Editing a nanobody against a Faecalibaculum DUF4298 domain-containing protein

The target is a DUF4298 domain-containing protein from Faecalibaculum.

Target sequence: MNDRKTDTRNLDGTQFAAFSREMEHRMEQLLCMKRLLEQTKTAMDDCREPARTLYDWYFKGSWLQDRDREEKHPLKQPAGVYSEDGLYDLFQDLEDLCRSVEEAVRDFRLQMNPETGDGEKSRGIVQDGQQSQKQ

Starting nanobody binder, numbered sequentially: QVQLVESGGALVQPGGSLRLSCAASGFTISTALLRWYRQAPGKEREWVAGMFSRLNDISYEDSVKGRFTISRDDARNTVYLQMNSLKPEDTAVYYCNVDGKRVYWGQGTQVTVSS

Predicted structure:
Amino acid sequence: MNDRKTDTRNLDGTQFAAFSREMEHRMEQLLCMKRLLEQTKTAMDDCREPARTLYDWYFKGSWLQDRDREEKHPLKQPAGVYSEDGLYDLFQDLEDLCRSVEEAVRDFRLQMNPETGDGEKSRGIVQDGQQSQKQ
Amino acid sequence: QVQLVESGGALVQPGGSLRLSCAASGFTISTALLRWYRQAPGKEREWVAGMFSRLNDISYEDSVKGRFTISRDDARNTVYLQMNSLKPEDTAVYYCNVDGKRVYWGQGTQVTVSS
């Protein structure tokens, strides 16, 4: 299991059982990751329109006027959208996190198929894709 | 002691050009959310253009798209609004707005396009 991760030829019954348990646990880890990715994709799909609406209100809309109005006549309800730490931080945090997740997904896919970069280049098209096999 | 100082407003003929400047002191604009607003007499203040660099978003209100350009000079810590093909309906006081957690406004600069 240690330095001979896939070589089971010389494992006795106890060693084979221990190796098999470790492989089962690794499969369970991947199944958990798969479920989280499915949930994340669904959440991102669901949030595209709400995020666009909120962003446009904040960046291009009446957020500044609405914030002034709320200060003059405070609502008797949650108003975190008008806070100093609210939307300014949220959109930047989401951008940073999305970039980090994108990198993690790219790294995971490369680990599972080291030839992903070659595949794009071998198709003979150099568009917006990066087709470097090397770093 | 944050300060935004707008300049460049003038009287121009239709079809003319102006460049507005908004010089910032007391904070760095390169990472801030930058907006230009305008307010015509008797009207509500309206968003004209914005730059949110962290999100790679430079956007314009439909009526000015293709005629106005927002930009910034980080060395001068200044935001610009280049206004081309000016029309009488562009007549307004133009305000610089900066959001870097705290919201700051400039004093406004008057643009008048004579018809």

All structures and outcomes here are computed predictions, so experiments might show something different.

Trial 1. Does making L33E and S59I in the starting binder sacrifice binding strength?

Prediction: Yes, a great deal. Binder Leu33 rests against target Tyr58 and Phe59, and binder Ser59 against target Lys60. The variant cannot be placed reliably, perhaps because a charge suits those aromatic rings poorly. The template, meaning the best design so far, changes only when a trial improves on it.

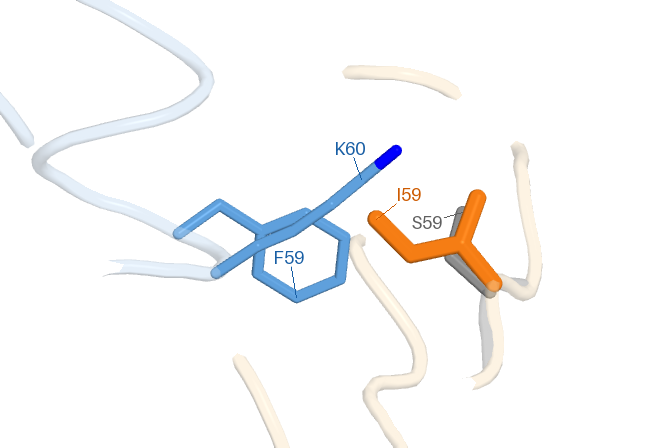
S59I near target Phe59 and Lys60, overlaid on the template's pose, with the old side chain gray, the new one orange and target residues blue. Here and below, any dashes link polar atoms that lie close in one sampled model; the text counts only contacts that most of the models share.

Trial 2. Are L34V, R35S and G100I likely to harm binding?

Prediction: Yes, likely very harmful. No dependable binding position emerges. Binder Arg35 hydrogen-bonds to the backbone of target Tyr58 and Phe59, which serine is probably too short to reach. The other replaced residues only graze the target.

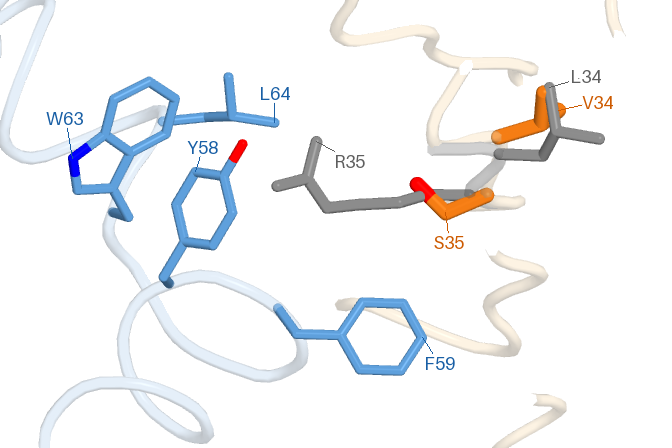
R35S and L34V on the template's pose, near target Tyr58, Phe59 and Leu64.

Trial 3. With R35K, G50P and D99I, does the binder become less sticky?

Prediction: Yes, far less sticky. Its placement is uncertain. Lysine may not reproduce binder Arg35's hydrogen bonds, isoleucine cannot make binder Asp99's bond to target Tyr58, and proline may strain the backbone.

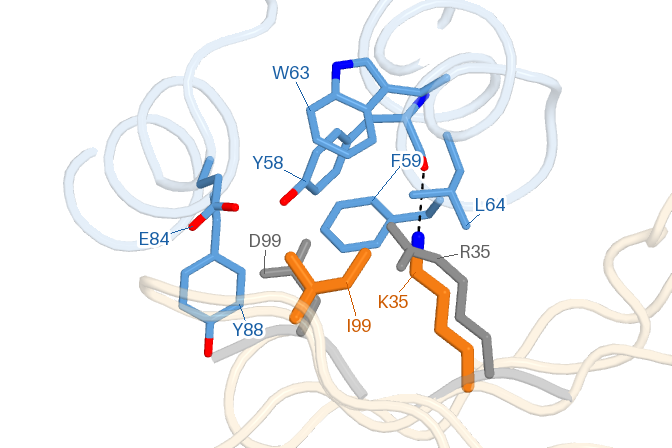
R35K and D99I near target Tyr58, Phe59 and Tyr88.

Trial 4. Do L55A, S59Y and D99S sacrifice binding strength?

Prediction: Yes, severely. Without a trustworthy complex, the cause is unclear. Alanine probably gives up binder Leu55's packing against target Tyr55 and Glu95, while the new tyrosine might crowd target Lys60.

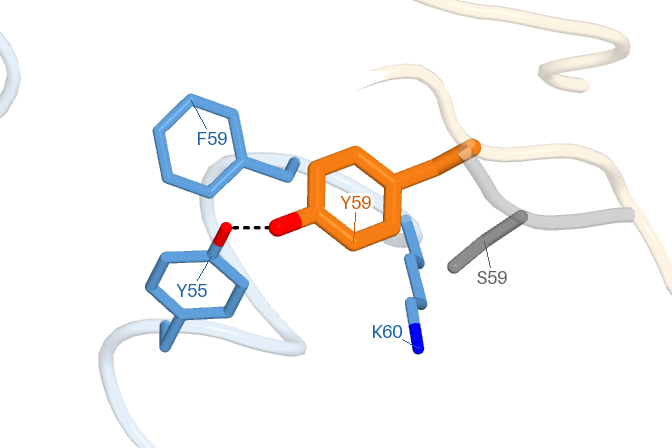
S59Y near target Tyr55, Phe59 and Lys60.

Trial 5. Are F52L, S59Q and V103P likely to harm binding?

Prediction: No, likely neutral. Binder Leu52 only brushes the surface that Phe52 covers, around target Tyr55, Phe59 and Gln92. Binder Gln59 adds a hydrogen bond to target Lys60, and binder Pro103 trades target Trp63 for Arg67. Gains may offset losses, and the template stays.

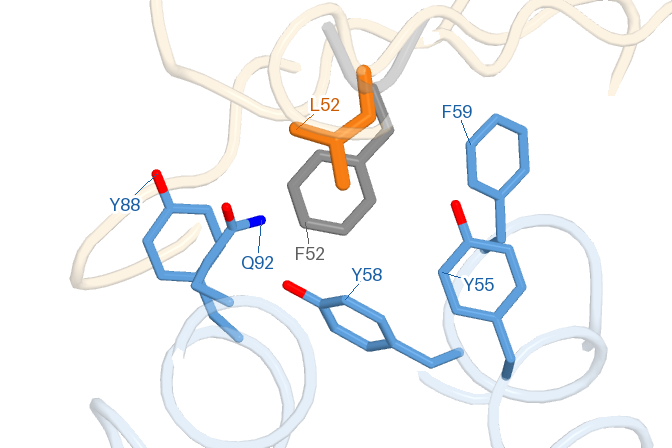
F52L near target Tyr55, Phe59 and Gln92.

Trial 6. With F52W and V103I, does the binder become less sticky?

Prediction: No, it becomes stickier. Binder Trp52 additionally reaches target Tyr58 and Phe91 and hydrogen-bonds to Gln92. Binder Ile103 adds packing against target Arg67 and Glu84, and its backbone bonds to the latter. Larger side chains plausibly fill both sites better. Both edits enter the template.

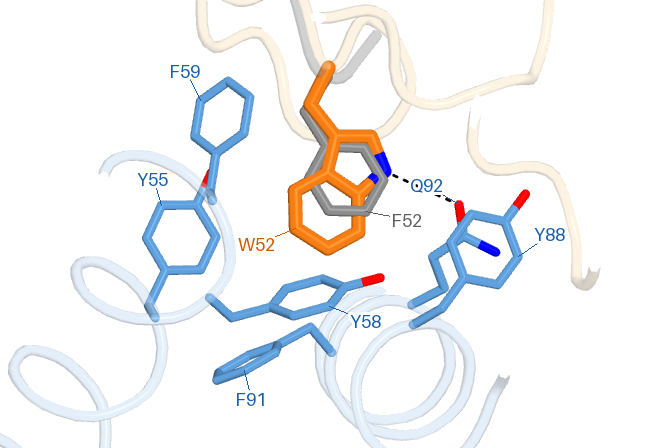
F52W near target Tyr58, Phe59, Phe91 and Gln92.

Trial 7. Do D57E and G100N sacrifice binding strength?

Prediction: Yes, strength is sacrificed. Binder Glu57 keeps Asp57's charge but loses its hydrogen bond to target Tyr55, perhaps through being longer. Binder Asn100 gains a bond to target Tyr88, while binder Ile103 stops packing against target Glu84.

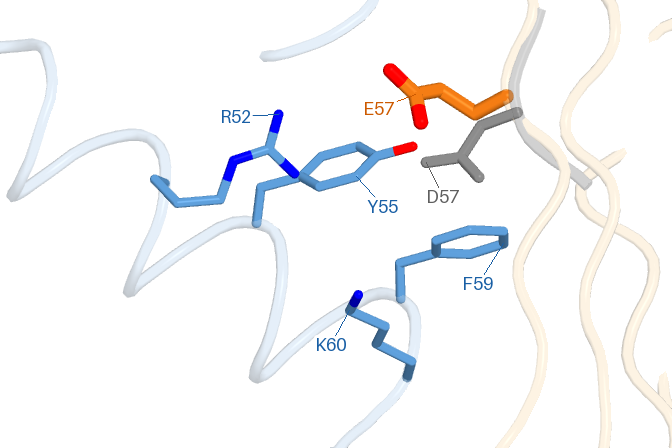
D57E near target Tyr55, Phe59 and Lys60.

Trial 8. Are L55Y, D99Q and K101R likely to harm binding?

Prediction: No, likely beneficial. Binder Tyr55 keeps leucine's packing and adds a hydrogen bond to target Phe91's backbone. Binder Gln99 still bonds to target Tyr58, now also packing against it and Tyr88 and bonding to Glu84's backbone. Binder Arg101 forms salt bridges with target Asp85 and Asp89, where lysine reaches only Asp89. Any of these may help, and all are carried forward.

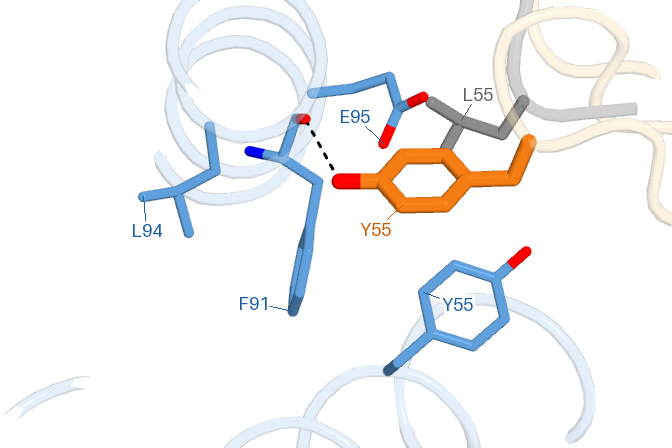
L55Y near target Tyr55, Phe91 and Glu95.

Trial 9. With Q99E and R101K, does the binder become less sticky?

Prediction: Yes, less sticky. Binder Glu99, lacking an amide donor, loses the bond to target Glu84's backbone, and binder Lys101 loses the bridge to target Asp85. This acidic patch may prefer a neutral donor and arginine's broader reach.

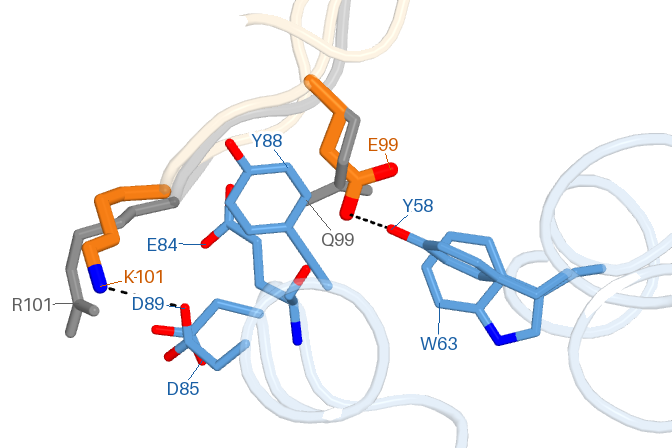
Q99E and R101K near target Glu84, Asp85 and Asp89.

Trial 10. Do M51L and D57T sacrifice binding strength?

Prediction: Yes, greatly. In this template, binder Asp57 both hydrogen-bonds to target Tyr55 and forms a salt bridge with target Lys60. Threonine does neither, a likely cause. Binder position 51 hardly meets the target either way, though it could affect the fold.

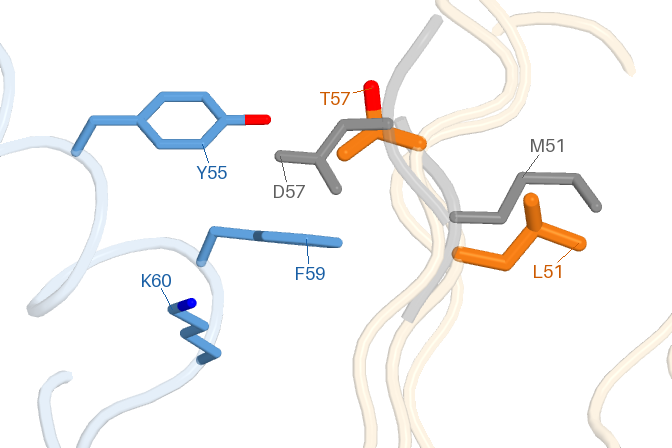
D57T and M51L near target Tyr55, Phe59 and Lys60.

Trial 11. Are D57N, N97S and R101K likely to harm binding?

Prediction: Yes, likely very harmful. Binder Asn57 keeps the bond to target Tyr55 but loses the Lys60 bridge, and binder Lys101 again misses target Asp85. Binder position 97 remains peripheral, so the lost charge pairs are the more plausible explanation.

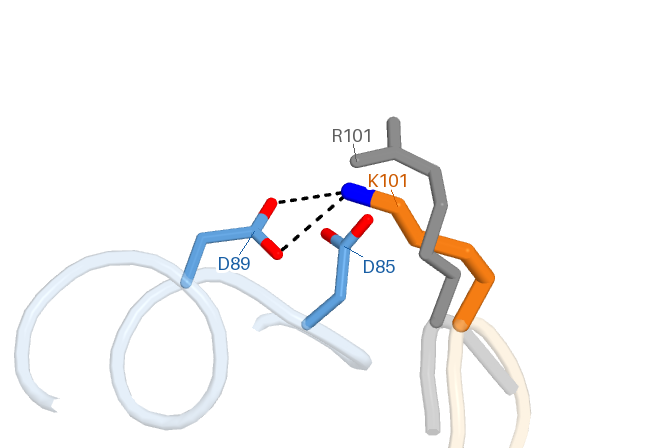
R101K near target Asp85 and Asp89.

Trial 12. With A32N, L34P and R101I, does the binder become less sticky?

Prediction: Yes, much less sticky. No convincing complex is found. Isoleucine cannot replace binder Arg101's salt bridges to target Asp85 and Asp89, and proline may distort the backbone between binder Leu33 and Arg35.

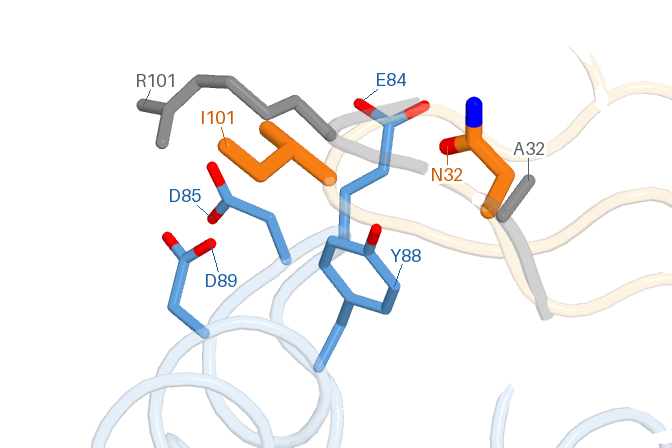
R101I and A32N on the template's pose, near target Asp85, Tyr88 and Asp89.

Trial 13. Do W52F and I103L sacrifice binding strength?

Prediction: Yes, strength falls. Binder Phe52 loses tryptophan's contacts with target Tyr58, Phe91 and Gln92, while binder Leu103 loses target Trp63 and Arg67. The smaller ring, the different branching or both may loosen the fit.

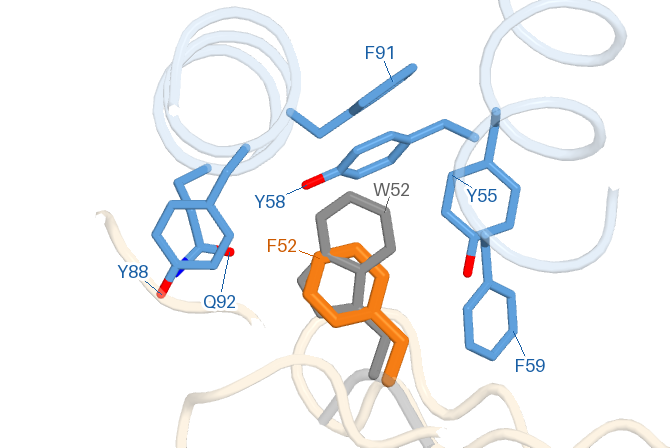
W52F near target Tyr58, Phe91 and Gln92.

Trial 14. Are W52R, G100R and R101G likely to harm binding?

Prediction: Yes, likely severely harmful. The binding arrangement is unresolved. Binder Arg52 would put a charge among the target's aromatic rings, and binder Arg100 may be unable to take over Arg101's salt bridges.

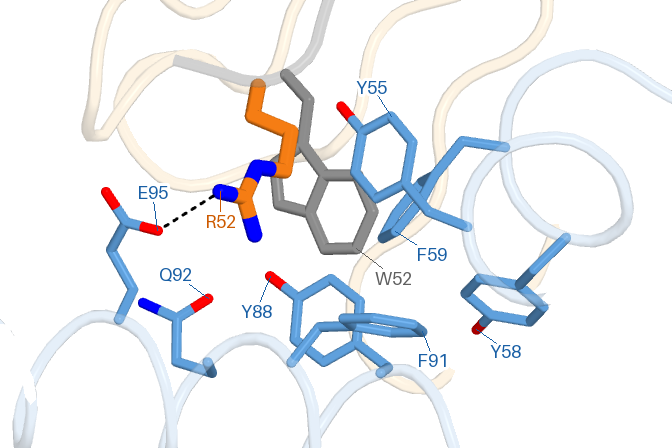
W52R near target Tyr55, Tyr58, Phe59 and Phe91.

Trial 15. With D57S and G100D, does the binder become less sticky?

Prediction: Yes, less sticky. Binder Ser57 retains the hydrogen bond to target Tyr55 but loses the Lys60 salt bridge, again suggesting that the bond alone is insufficient. Binder Asp100 makes little contact, though the target's acidic patch might repel it.

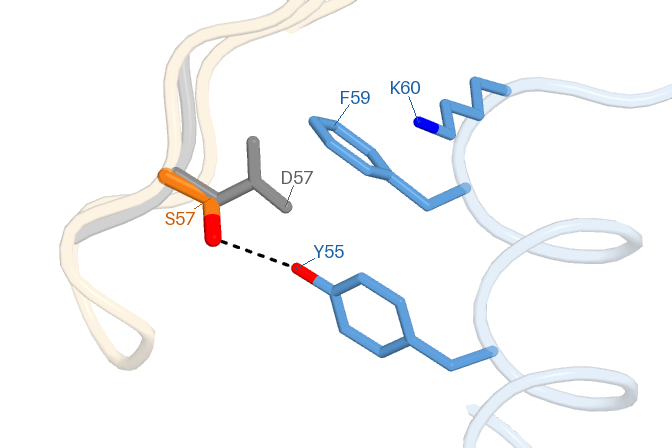
D57S near target Tyr55, Phe59 and Lys60.

Trial 16. Do R54T and G100L sacrifice binding strength?

Prediction: No, strength improves. Binder Arg54 pairs with target Asp96 but lies close to the positive target Arg99. Threonine leaves both and hydrogen-bonds to target Gln92, possibly a favorable trade. Binder Leu100, like glycine, only skims target Tyr88, so contacts do not explain any contribution from it. Both edits join the template.

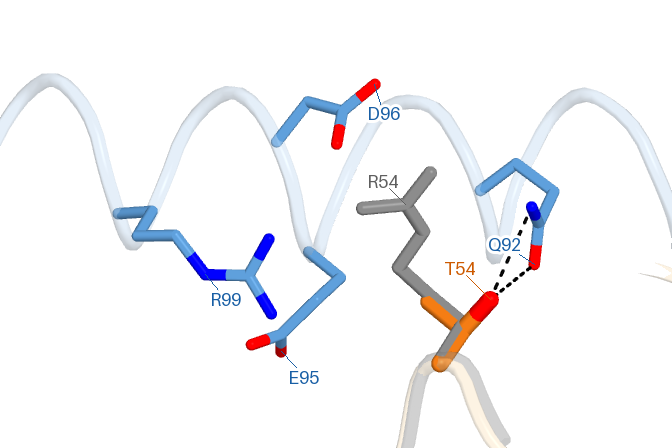
R54T near target Gln92, Asp96 and Arg99.

Trial 17. Are L33P, Y55W and S59R likely to harm binding?

Prediction: Yes, likely very harmful. The variant has no reliable placement. Proline may disrupt binder Leu33's packing, tryptophan lacks binder Tyr55's hydroxyl, and arginine would bring positive charge beside target Lys60.

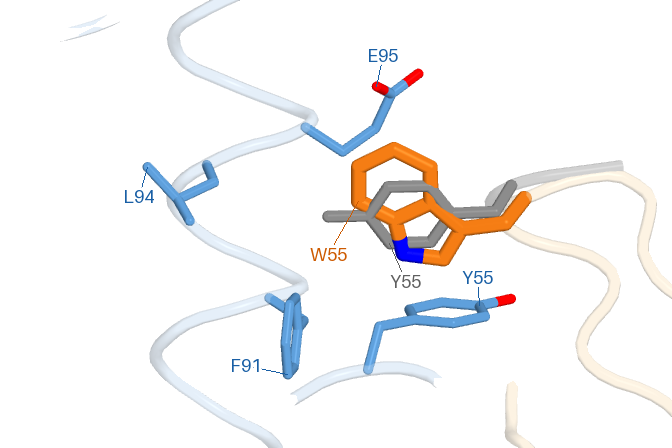
Y55W near target Tyr55, Phe91 and Glu95.

The best design comes from trial 16 and carries F52W, R54T, L55Y, D99Q, G100L, K101R and V103I. It is predicted to bind far better than the starting binder, with moderate confidence in its interface.

Final sequence: QVQLVESGGALVQPGGSLRLSCAASGFTISTALLRWYRQAPGKEREWVAGMWSTYNDISYEDSVKGRFTISRDDARNTVYLQMNSLKPEDTAVYYCNVQLRRIYWGQGTQVTVSS

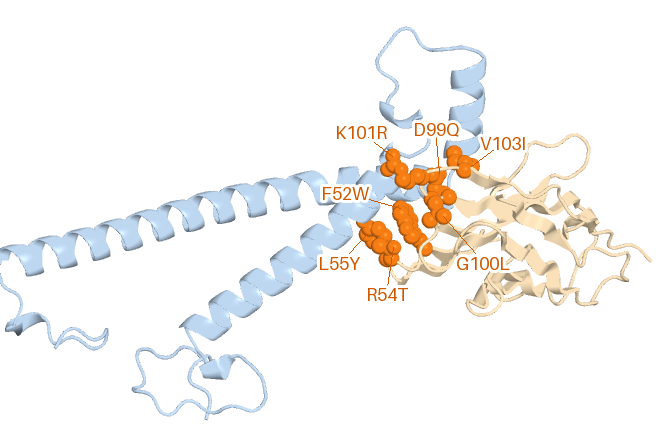
The final complex, with the target pale blue, the binder pale orange and side chains that differ from the start as orange spheres.

Because edits come in groups, preferences at single positions are inferences. The predictions favor covering target Tyr55, Tyr58, Phe59 and Phe91 with large aromatics that also hydrogen-bond, binder Trp52 and Tyr55, alongside nonpolar Leu33. Binder Arg35 supplies a long donor to the target backbone, and branched binder Ile103 fits against target Trp63 and Leu64.

Among polar contacts, they favor a short acid, binder Asp57, facing target Tyr55 and Lys60. They also favor an amide at binder position 99 and arginine at 101 for target Glu84, Asp85 and Asp89, and perhaps a small neutral residue at binder position 54. They disfavor replacing binder Arg35, Asp57 or Arg101, putting charge at binder positions 33 or 52, and placing proline at binder positions 33, 34 or 50.